# Reading an antibody interface: changes against a response regulator receiver protein

The target is a response regulator receiver protein from Sphaerobacter; the sequence shown may be only one of its domains. The binder is an antibody Fv, a VH chain paired with a VL chain. Residues are numbered sequentially along each chain.

Target: MAGTRILVIDDDRSFIHHMQTALRGLGEVRVTTCGVDGLRTVEHWEPDVVMLDLLLHDVDGFTLLERLTGPDCRHRPAVLCLTDGLGAGMRHIRGTYWPVGTVVRTAPAHQLRRAVLHAASTRHRHLAAATA

Starting binder: VH: EVKLHQSGAELVNPGASVKISCKAPGYTFTIGGIEWVKQRPGHGLEWIGEIDAGLRVINYNEKFKDKATFTADTSSNTAYMQLSSLTSDDSAVYYCAKRAKMYWGQGTTVTVSS VL: DIELTQSPSSMYASLGERVTITCKASQDINEILNWFQQKPGKSPKTLIYHANKLADGVPSRFSGSGSGQDYSLIISSLEFEDMGIYYCLQEFKSPLTFGGGTKLELK

Here is the predicted structure of the unmutated complex.
């Protein structure tokens, strides 16, 4: 649990508070409220997991997702896209995205925590396989 | 190492505009932002803003939103900053820098005649 | 806007001395702070990024430390070529802001 670095990129203040509360004790949680500040934090801090609101005010969320998960990002976090639904709009294309998942914004805290832990574990296994 | 090349020094009249260029290597132009910075003696360093062509983002420091305009030309891997309505306060050295490790250009001196 | 306060504004030091320059932020900046050096008439050169990571080609006598609001640049053994002005820069939150600089002069 200690040592998981979680970045939340979302500009909704009430939801940010919910996320900080839900993720307490899981690891180190940092928050940015716009896409560009979030990207600077990724470049500096190198989080294990990014929870990404695709509806940001300063940058197209899918474009940012591609930057974070593409070959041009030296440190590639696992990304959990925050959705209003069941994640039906996100599909898993073989080789298209580095570990990318979805989680429903209104999910209860235990589901948010499980999603984060699963994302971090999946990323760890992916990195371990790349070095074997 | 990223090498940035800026356009040469400018001597301009008050009220005019000037356009400064910053050329980056093609392999990096769209994968990180270009920052613009103003340096005057006695006023330190000031961030003017940034342009990220890959993200299609332009972000101005509020202090400079009516002074500076950023554009980019991906075919020439060049970012531009236009300064308008020049006054003596705009006389400075202007730098571009490439994120993330802030590789700096050589600077462009702008002198606004009084 | 996040204010960065550098100390000292200027200093004299001898060759071989350990030099420490500090930068205090007006709020927590999560270690998203760079240090750079500028020599007279030259463009800036990045020394340290993310508070403690040495940039490519920078001598190992340079190091950085700190967290939260308090950061330091350290030169373990001053050399002649280290004369110049040192600045901190925060990239945590727009607008990006700079410290006022520290002028380092050799004795």
């Amino acid at each position: 649990m200690a040592g998981t670095r979680i970045l939340v990129i979302d500009d909704d203040r009430s939801f940010i508070h919910h996320m900080q509360t839900a993720l307490r004790g899981l690891g180190e949680v940092r928050v940015t409220t716009c896409g560009v500040d979030g990207l600077r934090t990724v470049e500096h801090w190198e989080p294990d997991v990014v929870m990404l609101d695709l509806l940001l005010h300063d940058v197209d969320g899918f474009t940012l997702l591609e930057r974070l998960t593409g070959p041009d990002c030296r440190h590639r976090p696992a990304v959990l896209c925050l959705t209003d639904g069941l994640g039906a709009g996100m599909r898993h294309i073989r080789g298209t995205y580095w570990p990318v998942g979805t989680v429903v914004r209104t999910a209860p805290a235990h589901q948010l925590r499980r999603a984060v832990l699963h994302a971090a574990s999946t990323r760890h296994r992916h990195l371990a396989a790349a070095t074997a | 190492e990223v090498k940035l090349h800026q356009s040469g020094a400018e001597l301009v009249n008050p009220g005019a505009s000037v356009k400064i260029s910053c050329k980056a290597p093609g392999y990096t132009f769209t994968i990180g932002g270009i920052e613009w910075v103003k340096q005057r003696p006695g006023h330190g360093l000031e961030w003017i803003g940034e342009i990220d062509a890959g993200l299609r983002v332009i972000n101005y420091n509020e202090k400079f939103k009516d002074k500076a305009t950023f554009t980019a030309d991906t075919s020439s891997n060049t970012a531009y900053m236009q300064l308008s309505s020049l006054t003596s306060d705009d006389s400075a050295v202007y730098y571009c820098a490439k994120r993330a490790k802030m590789y700096w250009g050589q600077g462009t001196t702008v002198t606004v005649s009084s | 806007d996040i204010e960065l306060t550098q100390s000292p504004s200027s200093m004299y030091a001898s060759l071989g001395e350990r030099v420490t320059i500090t930068c205090k932020a007006s709020q927590d900046i999560n270690e998203i702070l760079n240090w750079f050096q500028q020599k007279p008439g030259k463009s800036p050169k990045t020394l340290i990024y993310h508070a403690n990571k040495l940039a490519d080609g920078v001598p190992s006598r340079f190091s950085g430390s700190g967290s939260g609001q308090d950061y330091s640049l350290i030169i373990s053994s001053l050399e002649f070529e280290d004369m110049g002005i040192y600045y901190c820069l925060q990239e945590f939150k727009s607008p990006l802001t700079f410290g006022g600089g520290t002028k380092l002069e050799l004795k």

The site lay mostly on two target helices. One offered Val36, Asp37, Leu39, Arg40, Thr41, Glu43, His44 and Trp45; the other offered Thr63, Leu64 and Arg67. Strand residues Arg30 and Val31 and loop residues Glu46, Asp58, Val59, Asp72 and Arg74 completed it. It was a strongly charged surface with a small greasy patch.

In the starting model, VH Glu50 and Asp52 formed salt bridges with target Arg40 and Arg67, while VH Leu55 and Val57 covered the patch around Val59. VH Arg99 paired with Glu43. On the VL side, Glu31 paired with Arg30, Lys53 with Glu46, and His50 sat against His44 and Trp45.

Structures and binding effects alike are a prediction model's reasonable guesses, not measurements.

## 1. Alanine in place of VH Gly32

Within the binder, the change to alanine at VH Gly32, in CDR-H1, was predicted to increase affinity for the target. Ala32 became the baseline.

Both residues only grazed target Arg67. Elsewhere, VH Arg99 gained packing on Arg40, while the backbone hydrogen bond from VH Thr30 to Arg67 disappeared. With one contact gained and one lost, the contacts did not clearly explain the improvement.

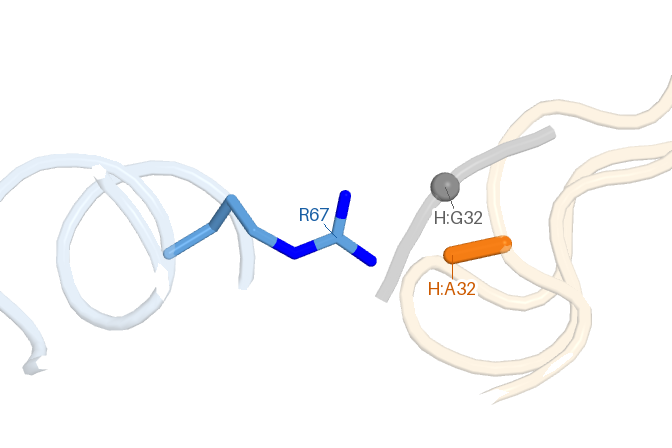
Alanine in place of VH Gly32, near target Arg67, with the old side chain in gray, the new one in orange and the target's residue in blue. Here and below, any dashes link polar atoms that lie close in one sampled model; the text counts only contacts that most of the models share.

## 2. Tyrosine in place of VH Phe29, aspartate in place of VH Ala100, phenylalanine in place of VH Met102

With the Ala32 design as the baseline, this trio was predicted to raise affinity for the target, and all three changes were carried forward.

VH Ala100, in CDR-H3, had packed on Glu43. Asp100 kept that contact and added a salt bridge with Arg74, though it also brought a negative charge close to Glu43. The new pairing of opposite charges may have helped. Positions 29 and 102 had no steady target contact before or after, so their share could not be separated. On the VL side, Glu91 gained a salt bridge with Arg40, while Ser94 lost its hydrogen bond to that residue.

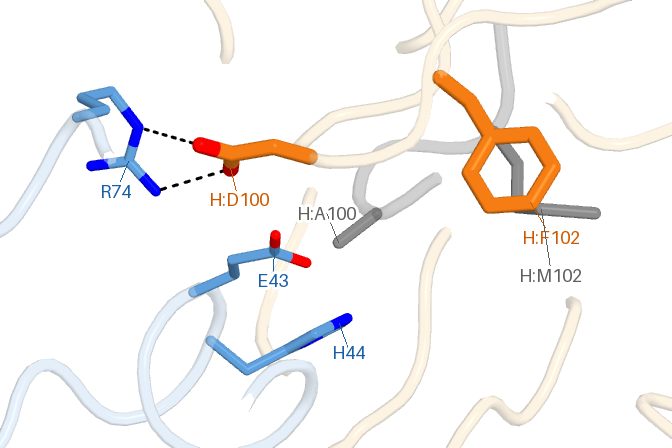
Aspartate in place of VH Ala100 and phenylalanine in place of VH Met102, with target Glu43, His44 and Arg74.

## 3. Tyrosine in place of VH Asp100, glutamine in place of VL His50

For this pair, the model predicted a large loss of affinity. The baseline stayed as it was.

Tyr100 packed on Glu43, His44 and Arg74, but it carried no charge to keep the salt bridge with Arg74. VL Gln50, in CDR-L2, held His44 through a side-chain hydrogen bond to its backbone, yet lost the packing on Trp45 that His50 had provided. Losing the charge pair probably hurt, but the two changes came together and the blame could not be divided.

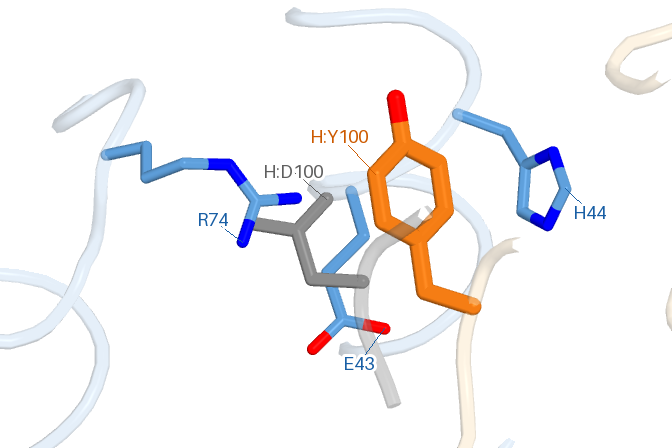
Tyrosine in place of VH Asp100, with target Glu43, His44 and Arg74.

## 4. Aspartate in place of VH Tyr29, isoleucine in place of VH Asn59, threonine in place of VH Arg99

The interaction between the target and this triple variant was predicted to suffer badly, so the baseline was kept. The model could not settle on a reliable placement for the binder, which left no new contacts to compare.

In the baseline, Tyr29 had no steady target contact and Asn59 only brushed Val36. Arg99 did far more: it packed on Arg40 and Glu43 and formed a salt bridge with Glu43. Uncharged threonine could not replace that bridge, a plausible contributor to the loss.

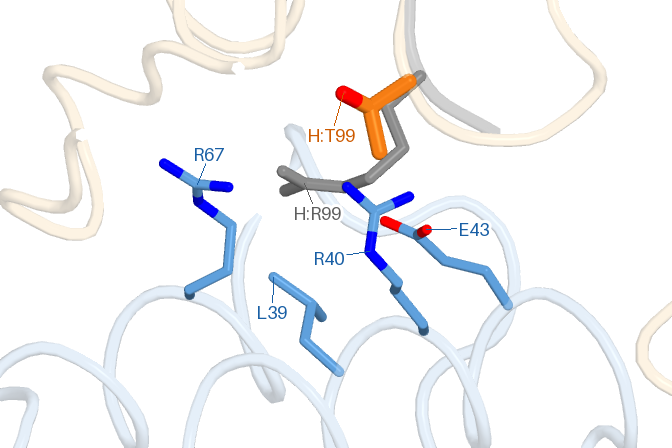
Threonine in place of VH Arg99, laid onto the earlier design's pose, with target Leu39, Arg40, Glu43 and Arg67.

## 5. Tryptophan in place of VH Gly54, glycine in place of VH Asn59, aspartate in place of VL Asn30

Where these three changes were made, the binder's predicted affinity slipped a long way. The baseline did not move, and the variant's pose was again too uncertain to read.

Gly54, in CDR-H2, had lightly touched Thr63 and Arg67, and Asn59 had brushed Val36. VL Asn30 had made a backbone hydrogen bond to Arg30. Tryptophan is much bulkier than glycine and may have crowded the surface, but no single change could be held responsible.

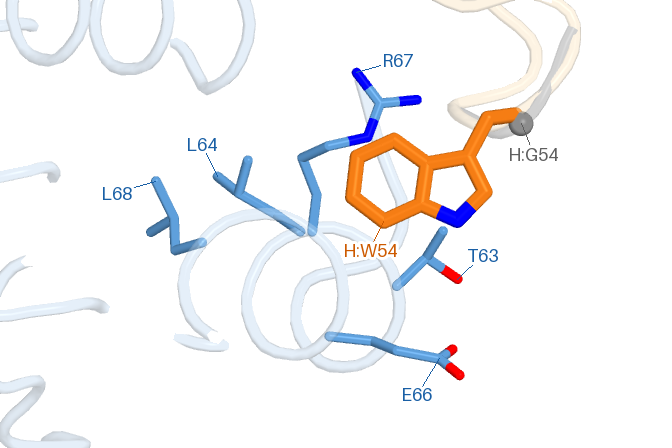
Tryptophan in place of VH Gly54, laid onto the earlier design's pose, with target Thr63, Leu64, Glu66, Arg67 and Leu68.

## 6. Valine in place of VL Phe92

Within the binder, the change to valine at VL Phe92, in CDR-L3, was predicted to leave affinity for the target about the same. The baseline kept Phe92.

Either side chain made only slight contact with target Asp37. With so little contact at stake, the smaller hydrophobic residue probably had little to lose.

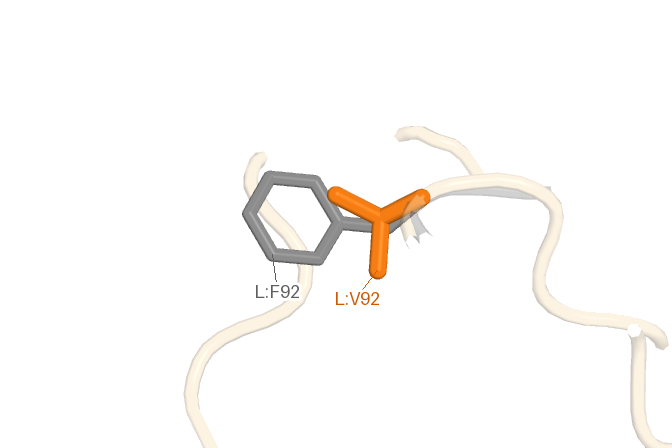
Valine in place of VL Phe92, with no target residue close enough to be drawn.

## 7. Valine in place of VL Ile32, tryptophan in place of VL Tyr49

With the round 2 design still the baseline, this pair was predicted to raise affinity for the target. Both changes joined the baseline.

Ile32, in CDR-L1, had packed on Thr41 and His44; the smaller Val32 kept only His44. Tyr49, a framework residue, had lightly touched Glu43, His44, Glu46 and Arg74, whereas Trp49 packed firmly on His44 and Arg74. The larger aromatic surface may have outweighed the trimming at position 32, although neither change was tested alone.

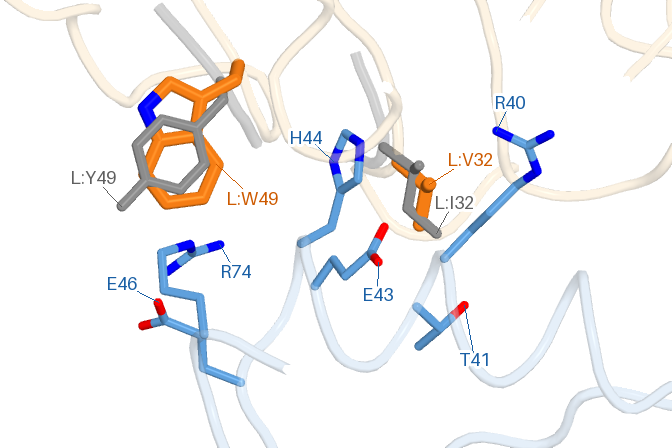
Valine in place of VL Ile32 and tryptophan in place of VL Tyr49, with target Arg40, Thr41, Glu43, His44, Glu46 and Arg74.

## 8. Tyrosine in place of VH Asp52, isoleucine in place of VH Leu55

For this CDR-H2 pair, the model predicted a large loss of affinity, and the round 7 design remained the baseline. No dependable pose emerged.

Asp52 had formed a salt bridge with Arg67, and Leu55 had packed on Val59, Thr63, Leu64 and Arg67. Tyrosine lacks the negative charge needed for that bridge, which may have contributed. Isoleucine is still hydrophobic, so its part was harder to judge.

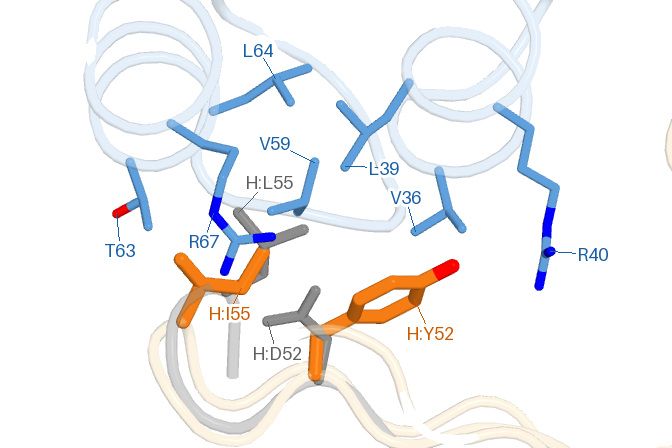
Tyrosine in place of VH Asp52 and isoleucine in place of VH Leu55, laid onto the earlier design's pose, with target Val36, Leu39, Arg40, Val59, Thr63, Leu64 and Arg67.

## 9. Glutamate in place of VH Gly54, tyrosine in place of VH Leu55, aspartate in place of VL His50

The interaction between the target and this variant was predicted to suffer severely. The baseline was retained, and the variant's placement could not be trusted.

Gly54 had only skimmed Thr63 and Arg67, while Leu55 had filled the patch beside them. VL His50 had packed on His44 and Trp45 and made a backbone hydrogen bond to His44. Replacing compact, greasy leucine with a larger, more polar tyrosine may have disturbed the patch, but the three effects could not be separated.

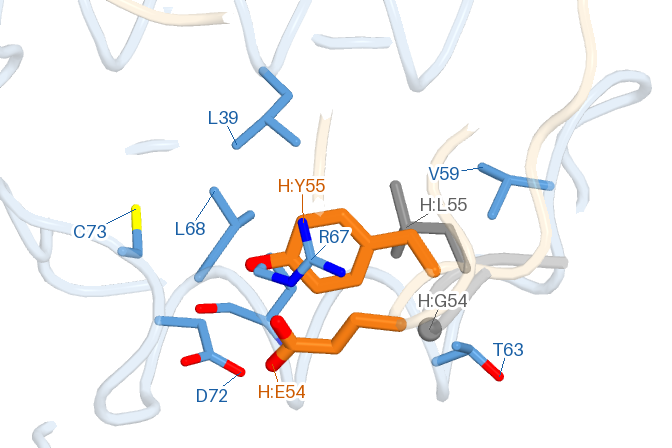
Glutamate in place of VH Gly54 and tyrosine in place of VH Leu55, laid onto the earlier design's pose, with target Leu39, Val59, Thr63, Arg67, Leu68, Asp72 and Cys73.

## 10. Methionine in place of VL Asn34

Where methionine was placed at VL Asn34, in CDR-L1, the binder's predicted affinity was essentially preserved. The baseline kept Asn34.

Asn34 had barely met His44, and Met34 packed on it. At the same time, VL Glu91 lost its own packing on His44. The exchange of one contact for another may explain the level result.

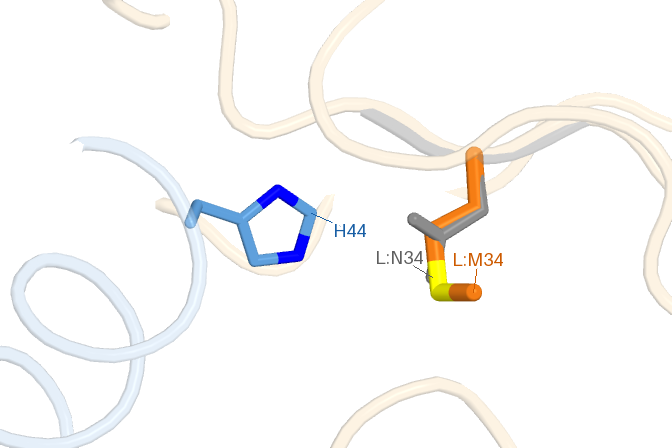
Methionine in place of VL Asn34, with target His44.

## 11. Threonine in place of VH Leu55, tyrosine in place of VH Arg99, arginine in place of VL Lys93

Within the binder, these three changes together were predicted to decrease affinity sharply. The baseline stood, and the model gave no pose worth interpreting.

Leu55 had covered the Val59 patch. Arg99 had packed on Leu39, Arg40 and Glu43 and bridged to Glu43. Lys93 had only lightly met Asp37, and arginine kept its positive charge. Tyrosine could not supply the charge for the Glu43 bridge, a likely but unproven part of the loss.

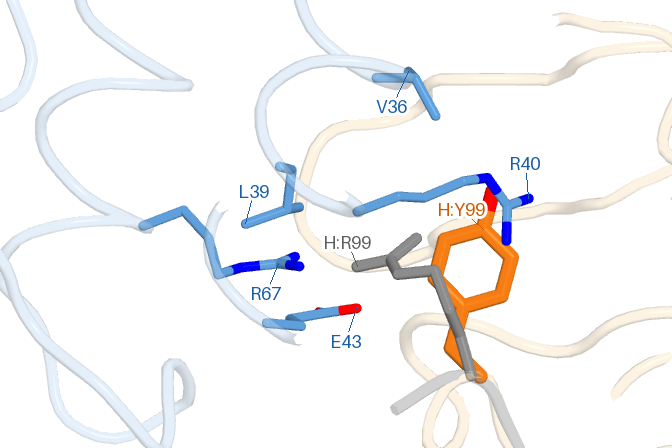
Tyrosine in place of VH Arg99, laid onto the earlier design's pose, with target Val36, Leu39, Arg40, Glu43 and Arg67.

## 12. Arginine in place of VH Leu55, arginine in place of VL Phe92, proline in place of VL Ser94

Against the unchanged baseline, this trio was predicted to lower affinity greatly. It was not carried forward, and its pose was unreliable.

Leu55 had packed beside Arg67, so arginine there would have put two positive charges near each other, a possible source of trouble. Phe92 had made light contact with Val31, Asp37 and Thr41. Ser94 had held Asp37 through hydrogen bonds from both its backbone and its side chain. Proline has no hydroxyl to preserve the side-chain bond.

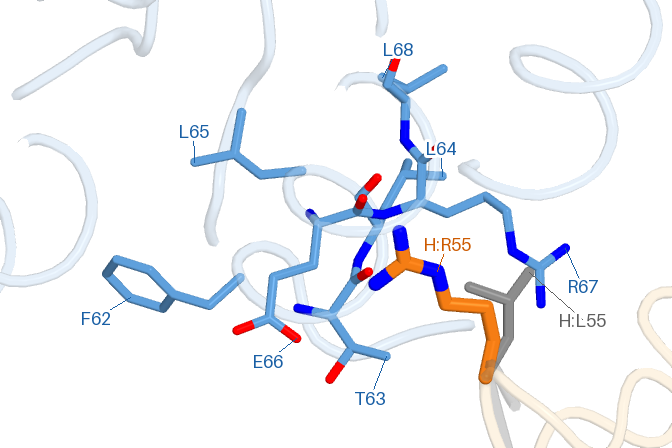
Arginine in place of VH Leu55, laid onto the earlier design's pose, with target Phe62, Thr63, Leu64, Leu65, Glu66, Arg67 and Leu68.

## 13. Alanine in place of VH Gly54, isoleucine in place of VH Phe102, asparagine in place of VL Trp49

For this variant, the model predicted a large loss of affinity. The baseline was unchanged, and no confident arrangement was found.

Gly54 had lightly touched Thr63 and Arg67, and Phe102 had no steady target contact. Trp49 had packed on His44 and Arg74. Small, polar asparagine could not offer the same aromatic surface, which may have mattered, though the other two changes remained possible causes.

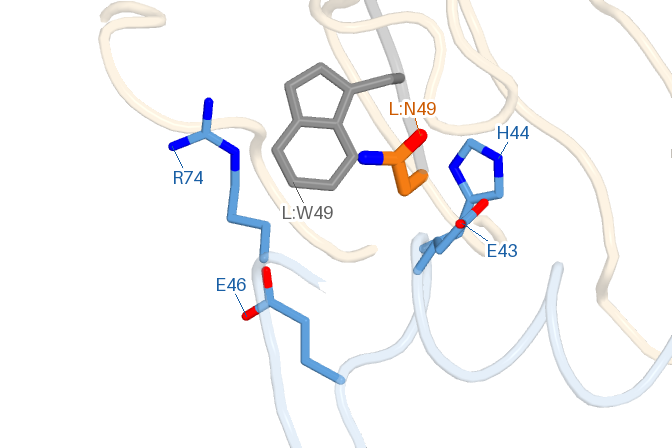
Asparagine in place of VL Trp49, with target Glu43, His44, Glu46 and Arg74.

## 14. Glycine in place of VH Ala32

The interaction between the target and this variant was predicted to be nearly unaffected, so the baseline kept Ala32.

This change reversed round 1 in a different surrounding sequence. Glycine and alanine both only grazed Arg67, which fits the small effect. The earlier benefit of alanine therefore did not show up as a clear dependence here.

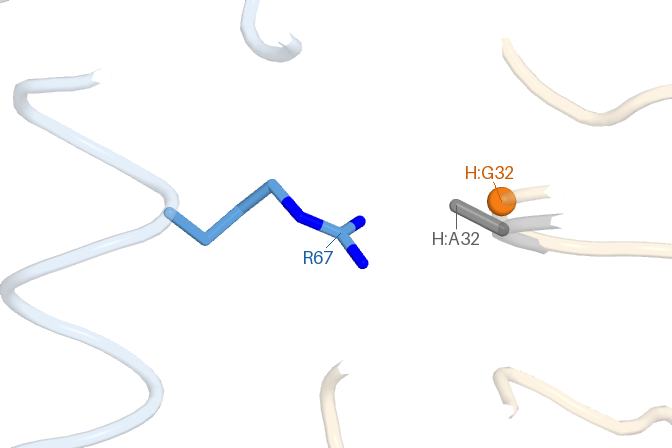
Glycine in place of VH Ala32, near target Arg67.

## The best design and what the site wants

The round 7 design was the overall best, with a large predicted improvement over the start. It carried Tyr29, Ala32, Asp100 and Phe102 in VH, and Val32 and Trp49 in VL.

Final binder: VH: EVKLHQSGAELVNPGASVKISCKAPGYTYTIAGIEWVKQRPGHGLEWIGEIDAGLRVINYNEKFKDKATFTADTSSNTAYMQLSSLTSDDSAVYYCAKRDKFYWGQGTTVTVSS VL: DIELTQSPSSMYASLGERVTITCKASQDINEVLNWFQQKPGKSPKTLIWHANKLADGVPSRFSGSGSGQDYSLIISSLEFEDMGIYYCLQEFKSPLTFGGGTKLELK

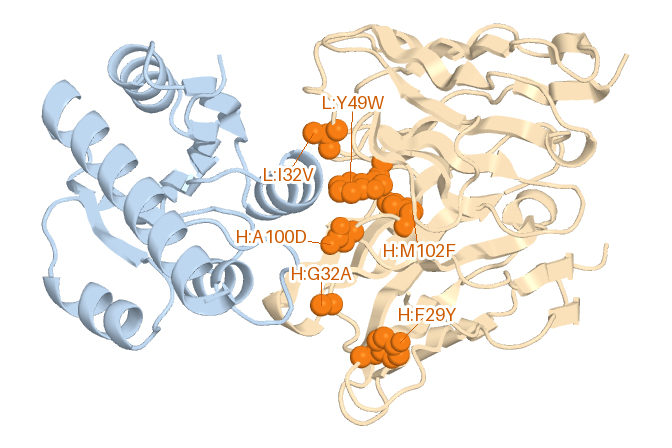
The whole final complex, with the target in pale blue, the binder in pale orange and the side chains that differ from the start as orange spheres.

The predictions favor matching this target's charges. Arg40 and Arg67 call for acidic partners, supplied by VH Glu35, Glu50 and Asp52 and VL Glu91. Glu43 suits the positive charge of VH Arg99; threonine and tyrosine there both appeared in variants with large losses. Arg74 favors a negative charge at VH position 100, and VL Glu31 and Lys53 pair with Arg30 and Glu46. Several of these contacts were never tested by a change.

The patch formed by Val59, Thr63 and Leu64 favors leucine at VH position 55. Isoleucine, tyrosine, threonine and arginine all failed to hold the predicted affinity there, but always alongside other changes. Glycine at neighboring VH position 54 is also the cautious choice, with the same reservation. Around His44, a broad aromatic side chain at VL position 49 and histidine at VL position 50 look favorable, though neither was isolated.

There is more freedom at VL positions 34 and 92, where methionine and valine, each tested alone, changed little. The choice between glycine and alanine at VH position 32 seems to depend on the surrounding sequence. Above all, the predictions advise against giving up a charge pair or disturbing the Leu55 patch without a replacement contact.